# Nanobody replacements against an archaeal copper-exporting ATPase

The target was the putative copper-exporting P-type ATPase A from Archaea, possibly a single domain of it.

Target sequence: MSKIKLTIEGMHCASCASNVERAVKKVRGVKDVTVSLMTNKCFVEMENADKEEIKKAVSKVGYKVVEVEE

Starting nanobody, numbered sequentially along the chain: QVQLVESGGGLVQAGGSLRLSCAASGRTDLIFAMGWFRQAPGKEREFVAAIRLLDGSTYYADSVKGRFTISRDNAKNTVYLQMNSLKPEDTAVYYCAAMVLVTSRLLREEYYAYWGQGTQVTVSS

Predicted structure:
Amino acid sequence: MSKIKLTIEGMHCASCASNVERAVKKVRGVKDVTVSLMTNKCFVEMENADKEEIKKAVSKVGYKVVEVEE
Amino acid sequence: QVQLVESGGGLVQAGGSLRLSCAASGRTDLIFAMGWFRQAPGKEREFVAAIRLLDGSTYYADSVKGRFTISRDNAKNTVYLQMNSLKPEDTAVYYCAAMVLVTSRLLREEYYAYWGQGTQVTVSS
Repeated sequence: MSKIKLTIEGMHCASCASNVERAVKKVRGVKDVTVSLMTNKCFVEMENADKEEIKKAVSKVGYKVVEVEE
Repeated sequence: QVQLVESGGGLVQAGGSLRLSCAASGRTDLIFAMGWFRQAPGKEREFVAAIRLLDGSTYYADSVKGRFTISRDNAKNTVYLQMNSLKPEDTAVYYCAAMVLVTSRLLREEYYAYWGQGTQVTVSS
């Protein structure tokens, strides 16, 4: 089990954050997702997930990943 | 900022019912979920029920399943806790709380950023 933290621009309400959570959760290997509007962070618990697929999933729903931390 | 105001607490006989209300104001567009916690004298605060505001999914502590129902009125930014078949063990201060995180962990009180003042529920035997 590994964890990453994404910084995401463009989220302004609970619906925005929920869209990100749903999109990231669909990526293979993602086990749990928490999205904080207050800090603009997305916390991902994963097992054998591709970080680039996660970033792409966020982009596909209209938001921008500006930082990834392990 | 989010403010929460509870109402509806009181004294009731065992087997009776009460309905609690929690009205949210301020930046209610940030709220992902609302929930109820309770604290009996000398005990730690415990999860009672929660509802996700976007899809209406509900969550209950085992001790209240089948007796308590959480519901929402999104137009009023209000959640309700219908408490039926009340027992003396349900006696506590009931707190409304709001979560501005999107998470699957709705039972965890540390994830709720905003809290009401609490309303007393007393169930007499």

All structures and outcomes were computed, and none was measured experimentally.

## Leu54Asp

Leu54Asp, in the binder's CDR2, was predicted to be advantageous over the starting design. Leucine had only grazed target Ala14, Ser15 and Ser18. Aspartate packed against and hydrogen-bonded to Ser18 and formed a salt bridge with target Arg22, suggesting that a carboxylate suited this polar patch. The mutant became the reference, the design on which further replacements were made and judged.

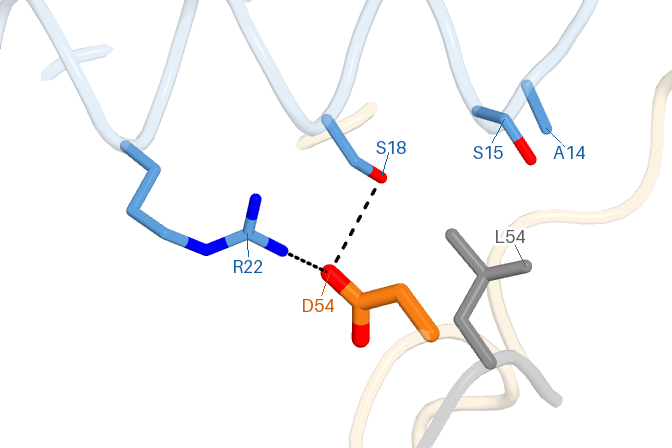
Leu54Asp near target Ala14, Ser15, Ser18 and Arg22, with the old side chain gray, the new one orange and target residues blue. Here and below, any dashes link polar atoms that lie close in one sampled model; the text counts only contacts that most of the models share.

## Asp54Ser

The Asp54Ser mutant came out far behind in the prediction. Serine, short and uncharged, lost the salt bridge to target Arg22 and merely brushed Ser18, so polarity alone was apparently insufficient. Aspartate was retained.

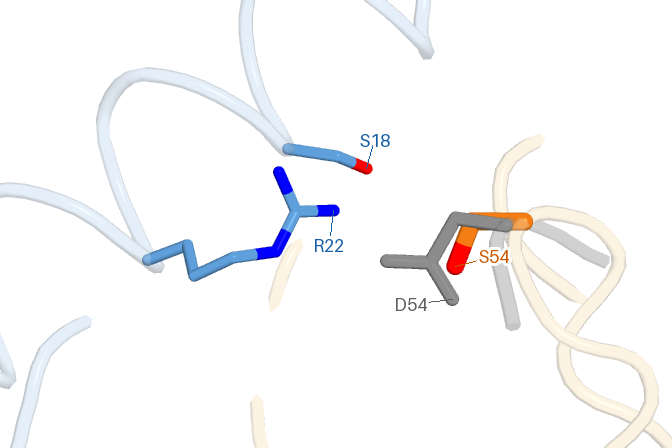
Asp54Ser beside target Ser18 and Arg22.

## Asp29Val and Arg52Asn

Together, Asp29Val in CDR1 and Arg52Asn in CDR2 were predicted to be severely damaging, and neither was kept. Valine preserved the backbone hydrogen bond to target Ala14, and binder Leu30 gained packing on target Leu37. Arg52 had formed a salt bridge with target Glu21, despite lying near the like-charged Arg22, whereas asparagine made no stable contact. Losing that bridge was a plausible cause, but the replacements were not separated.

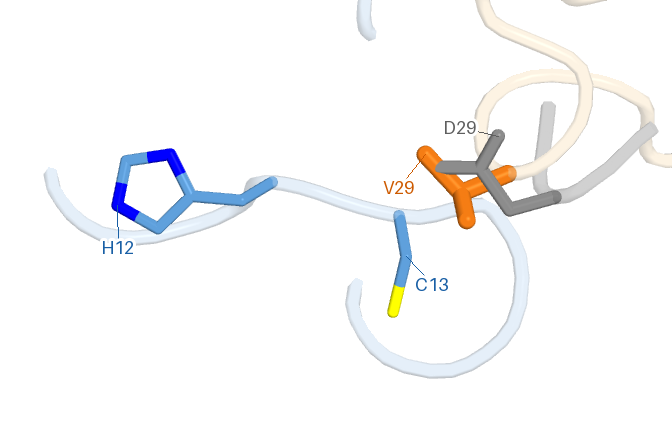
Asp29Val with target His12 and Cys13.

## Ile31Phe

Ile31Phe in CDR1 fell far behind the reference in the prediction and was discarded. Both side chains made only marginal contact with target Ala14, but binder Asp29 lost its backbone hydrogen bond to that residue. The bulkier ring may have displaced the loop.

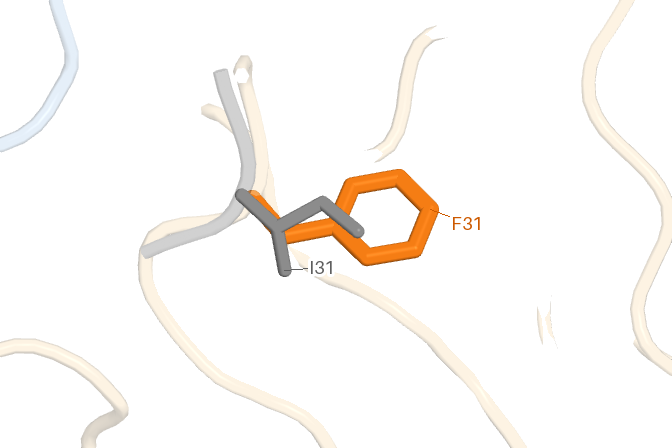
Ile31Phe, with no target residue near enough to be drawn.

## Ile31Arg and Asp54Arg

Combining Ile31Arg with Asp54Arg was predicted to be highly damaging. Arg31, like isoleucine, scarcely reached target Ala14. Arg54 hydrogen-bonded to target Asn19, but gave up the Ser18 contacts and placed a positive charge beside Arg22. Repulsion in place of a salt bridge probably contributed, although Arg31 may also have mattered. The reference was unchanged.

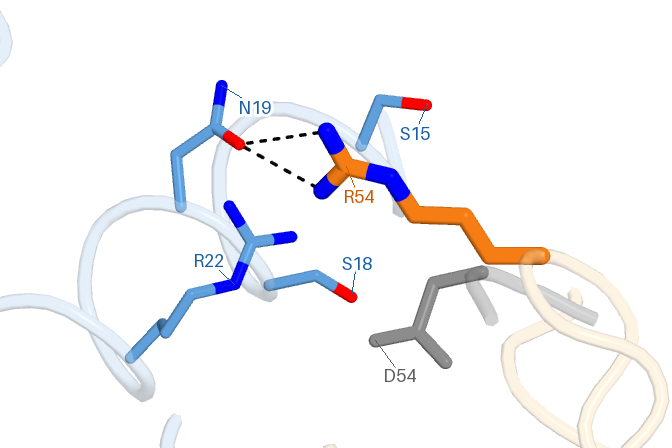
Asp54Arg among target Ser15, Ser18, Asn19 and Arg22.

## Leu30Tyr

With Leu30Tyr in CDR1, the binder came out behind in the prediction, and leucine stayed. Tyrosine packed against the target's loop residues Leu37 and Met38, which leucine had only skimmed, along with Ala14. The added contact did not explain the decline.

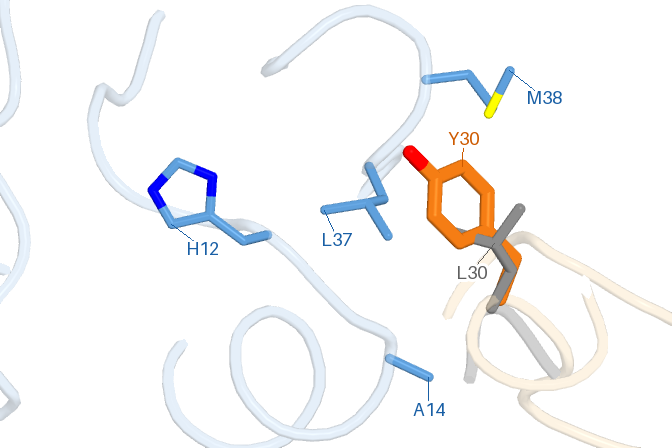
Leu30Tyr near target His12, Ala14, Leu37 and Met38.

## Val100Pro and Leu101Thr

The CDR3 pair Val100Pro and Leu101Thr came out ahead in the prediction and formed the new reference. Proline packed on target Met38, where valine had made no stable contact in the previous reference. Threonine only brushed the target strand from Thr34 to Ser36, whereas leucine had packed on Thr34 and Ser36.

Elsewhere, binder Arg27 gained a hydrogen bond to the backbone of target His12, binder Asp29 packed on target Cys13, and binder Tyr111 packed on target Thr34. Binder Asp54 lost its hydrogen bond to target Ser18. The nanobody seemed to have settled differently, an effect attributable only to the pair.

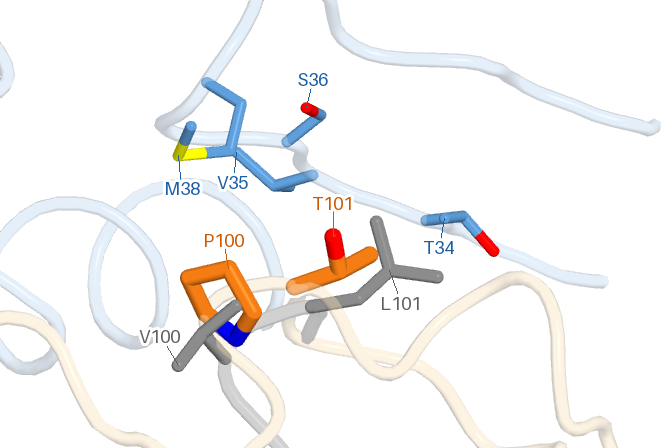
Val100Pro and Leu101Thr with target Thr34, Val35, Ser36 and Met38.

## Arg105Thr

Arg105Thr in CDR3 was predicted to be tolerated, with no clear change, and was not adopted. Arginine had formed salt bridges with target Asp32 and Glu45, while threonine held no lasting contact. Binder Pro100 gained a backbone hydrogen bond to target Leu37. Either this compensated or the bridges contributed little, as is common for exposed ion pairs.

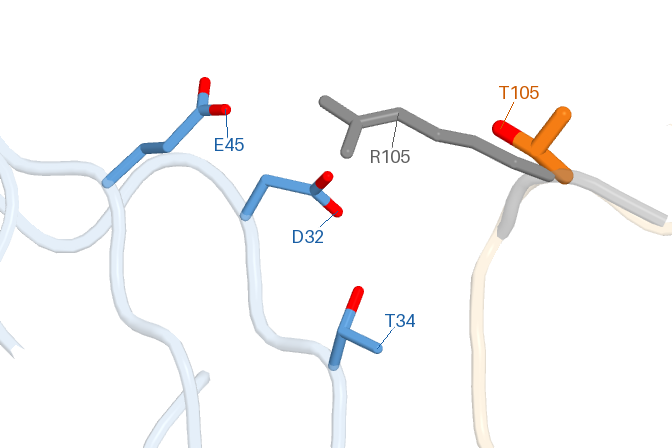
Arg105Thr opposite target Asp32, Thr34 and Glu45.

## Arg27Leu and Phe32Asp

The CDR1 double mutant Arg27Leu and Phe32Asp came out far behind in the prediction and was dropped. It could not be placed reliably on the target, so its contacts were unknown. Leucine could not reproduce the arginine side chain's hydrogen bond to target His12, and aspartate substituted a charge for a ring lying loosely against target Ala14 and Ser18. Either could have been responsible.

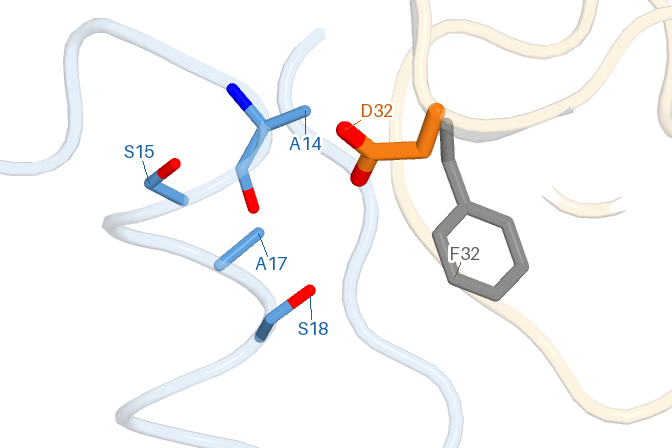
Phe32Asp overlaid on the reference's pose, with target Ala14, Ser15, Ala17 and Ser18.

## Ser104Leu

Ser104Leu in CDR3 was predicted to be damaging and was not retained. Serine had hydrogen-bonded to target Asp32, whereas leucine only grazed Asp32 and Lys25. A hydroxyl probably suited these charged surroundings better than a hydrocarbon. Binder Pro100 again gained its backbone bond to target Leu37, without rescuing the mutant.

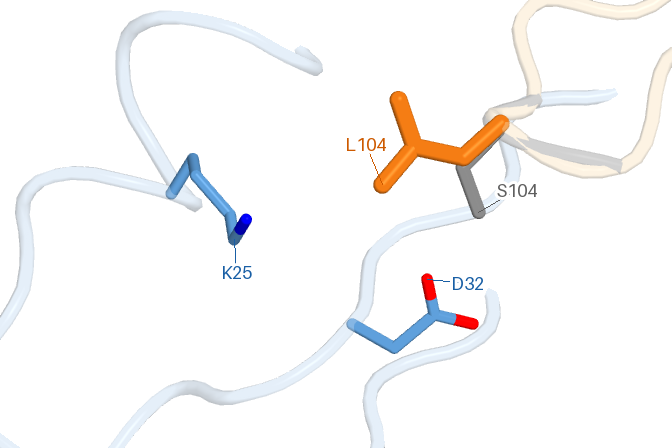
Ser104Leu near target Lys25 and Asp32.

## Asp29Asn

Asp29Asn drew level with the reference in the prediction, and aspartate stayed. Asparagine kept both the packing on target Cys13 and the backbone bond to Ala14, suggesting that the charge was dispensable. Binder Arg27 lost its bond to target His12, while binder Pro100 gained the one to target Leu37.

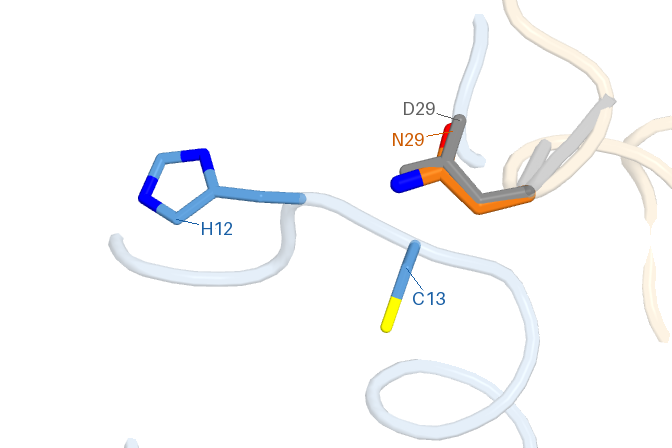
Asp29Asn beside target His12 and Cys13.

## Ile31Lys and Asp54Gln

Ile31Lys with Asp54Gln was predicted to be severely damaging and was set aside. No dependable binding arrangement emerged. In the reference, Ile31 and Asp54 had only slight contact with target Ala14 and Ser18, respectively, so direct contacts did not explain the loss. The shift toward positive charge or a disturbed CDR1 might have contributed.

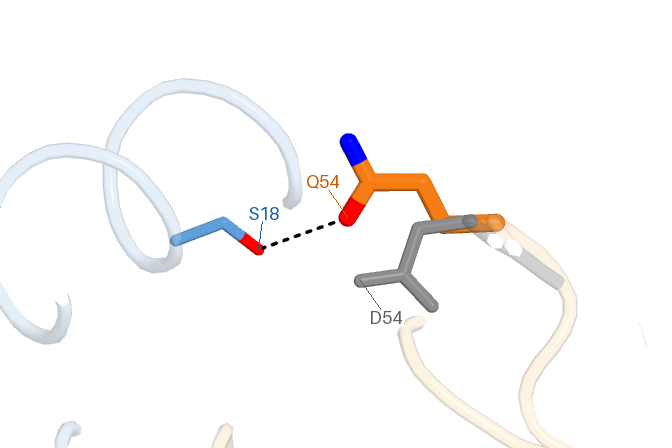
Asp54Gln with target Ser18.

## Val102Ile

In CDR3, Val102Ile came out behind in the prediction. Like valine, isoleucine packed on Ala17, Ser18 and Glu21 of the target helix and made a backbone hydrogen bond to strand residue Val35. The unchanged contacts gave no explanation, but one extra carbon may have crowded the space between helix and strand. Valine was kept.

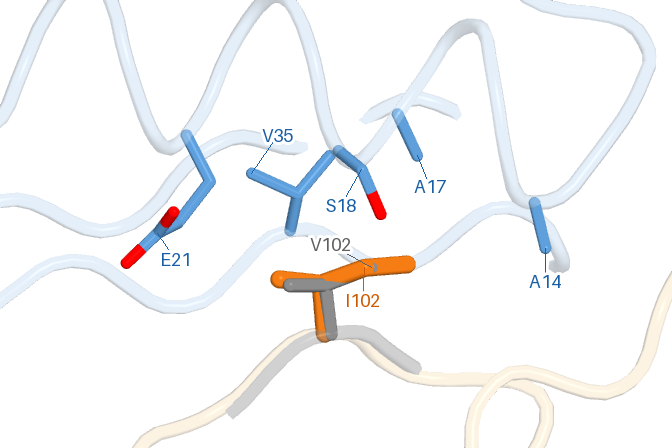
Val102Ile among target Ala14, Ala17, Ser18, Glu21 and Val35.

## Val102Leu

For Val102Leu, the predicted damage was large, and valine again stayed. Leucine retained the contacts with target Ser18, Glu21 and Val35 but lost Ala17. Binder Phe32 now packed on target Ala14, Ala17 and Leu37, while binder Asp29 and Tyr111 lost their packing on target Cys13 and Thr34, respectively. This rearrangement was consistent with a site too tight for larger side chains.

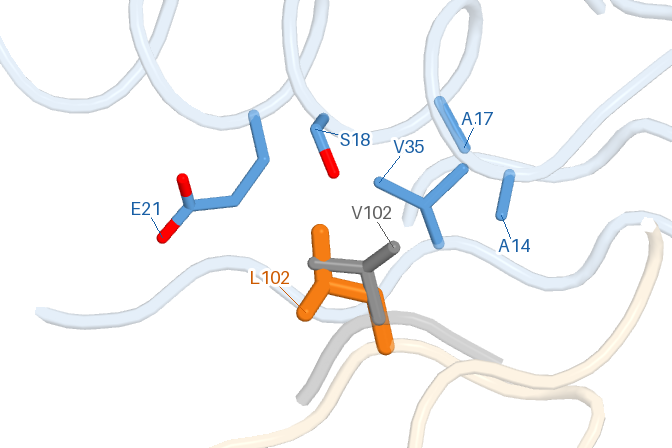
Val102Leu among target Ala14, Ala17, Ser18, Glu21 and Val35.

## Pro100Ala

Pro100Ala was predicted to be tolerated but offered no advantage, so proline remained. Alanine still packed on target Met38 and added the backbone hydrogen bond to Leu37. The proline ring therefore appeared inessential.

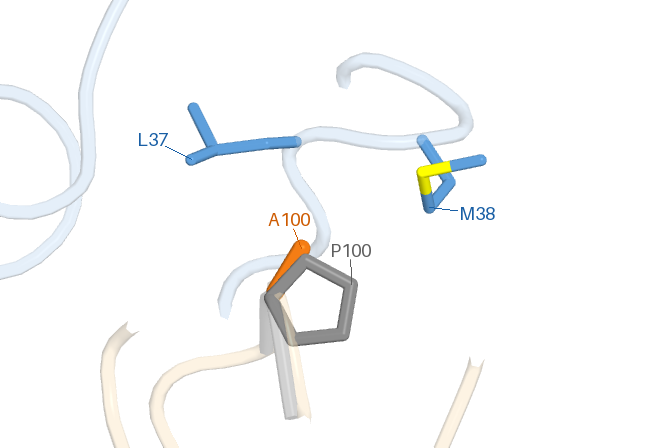
Pro100Ala beside target Leu37 and Met38.

## Val102Glu and Thr103Ala

Paired in CDR3, Val102Glu and Thr103Ala came out far behind in the prediction and were not kept. The mutant's placement was too uncertain to assign contacts. Glutamate would have put a larger, negative side chain in valine's site next to target Glu21. Alanine lacked the hydroxyl of threonine, which had hydrogen-bonded to and packed on target Thr34. Their separate effects were unresolved.

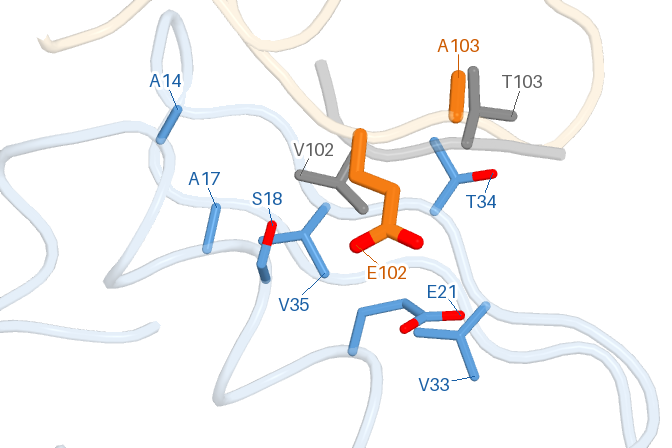
Val102Glu and Thr103Ala overlaid on the reference's pose, with target Ala14, Ala17, Ser18, Glu21, Val33, Thr34 and Val35.

## Phe32Tyr

Phe32Tyr in CDR1 was predicted to be advantageous, and this mutant became the reference. Tyrosine touched target Ala14 and Ser18 as lightly as phenylalanine had. Binder Ala113 gained packing on target Met38, and binder Pro100 gained the backbone bond to target Leu37. The benefit may have been indirect, although the latter bond had also appeared in mutants that did not improve.

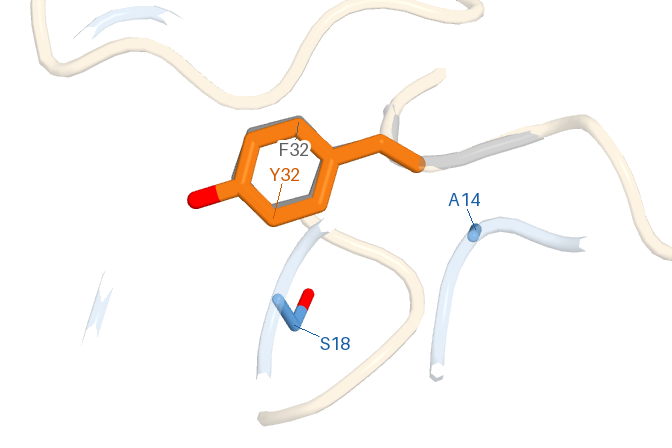
Phe32Tyr near target Ala14 and Ser18.

## Tyr32Asn and Arg105Tyr

The prediction put Tyr32Asn with Arg105Tyr far behind, and neither was adopted. No reliable complex was obtained. Asparagine removed the ring near target Ala14 and Ser18, and Tyr105 could not form salt bridges with target Asp32 and Glu45. Because Arg105Thr had tolerated losing those bridges, the missing ring at 32 or the new bulk at 105 seemed likelier causes.

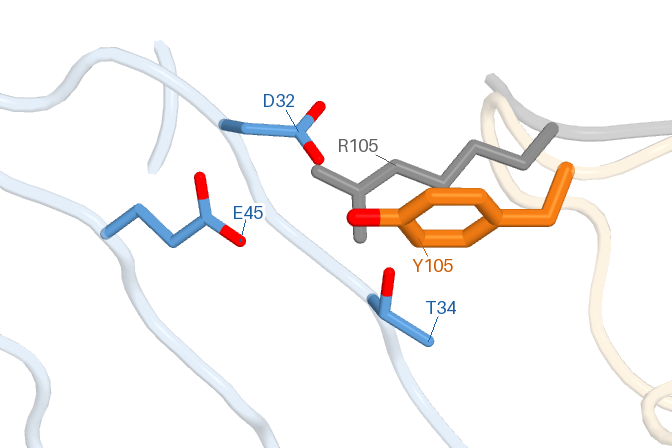
Arg105Tyr overlaid on the reference's pose, with target Asp32, Thr34 and Glu45.

## Resulting design and target preferences

The best design carried Phe32Tyr, Leu54Asp, Val100Pro and Leu101Thr. It came out far ahead of the starting nanobody in the prediction, with a confidently modelled interface.

Final sequence: QVQLVESGGGLVQAGGSLRLSCAASGRTDLIYAMGWFRQAPGKEREFVAAIRLDDGSTYYADSVKGRFTISRDNAKNTVYLQMNSLKPEDTAVYYCAAMPTVTSRLLREEYYAYWGQGTQVTVSS

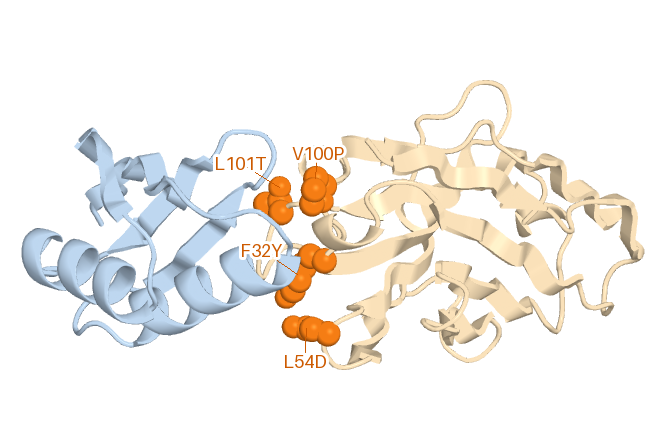
The final complex, with the target pale blue, the binder pale orange and side chains differing from the start as orange spheres.

CDR3 carried most of the modelled interface. The predictions favored valine at binder position 102, fitted against the target helix with its backbone bonded to target Val35. Small hydroxyl side chains at 103 and 104 hydrogen-bonded to target Thr34 and Asp32, respectively. Proline or alanine at 100 suited target Met38, on which binder Ala113 and Tyr114 also packed. Binder Thr101 and Tyr111 rested on target Ser36 and Thr34, respectively, while position 105 accepted arginine or threonine.

In CDR1, the predictions favored tyrosine at 32, the original Leu30 and Ile31, and aspartate or asparagine at 29, against target Cys13 and Ala14. In CDR2, they favored aspartate at 54, although its contacts with target Ser18 and Arg22 faded in later models.

The predictions argued against enlarging Val102, placing leucine at 104 or serine at 54, and introducing aromatic rings at 30 or 31. On the weaker evidence of double mutants, they also discouraged removing Arg52 or the ring at 32, and bringing positive charge toward target Arg22 or negative charge toward target Glu21.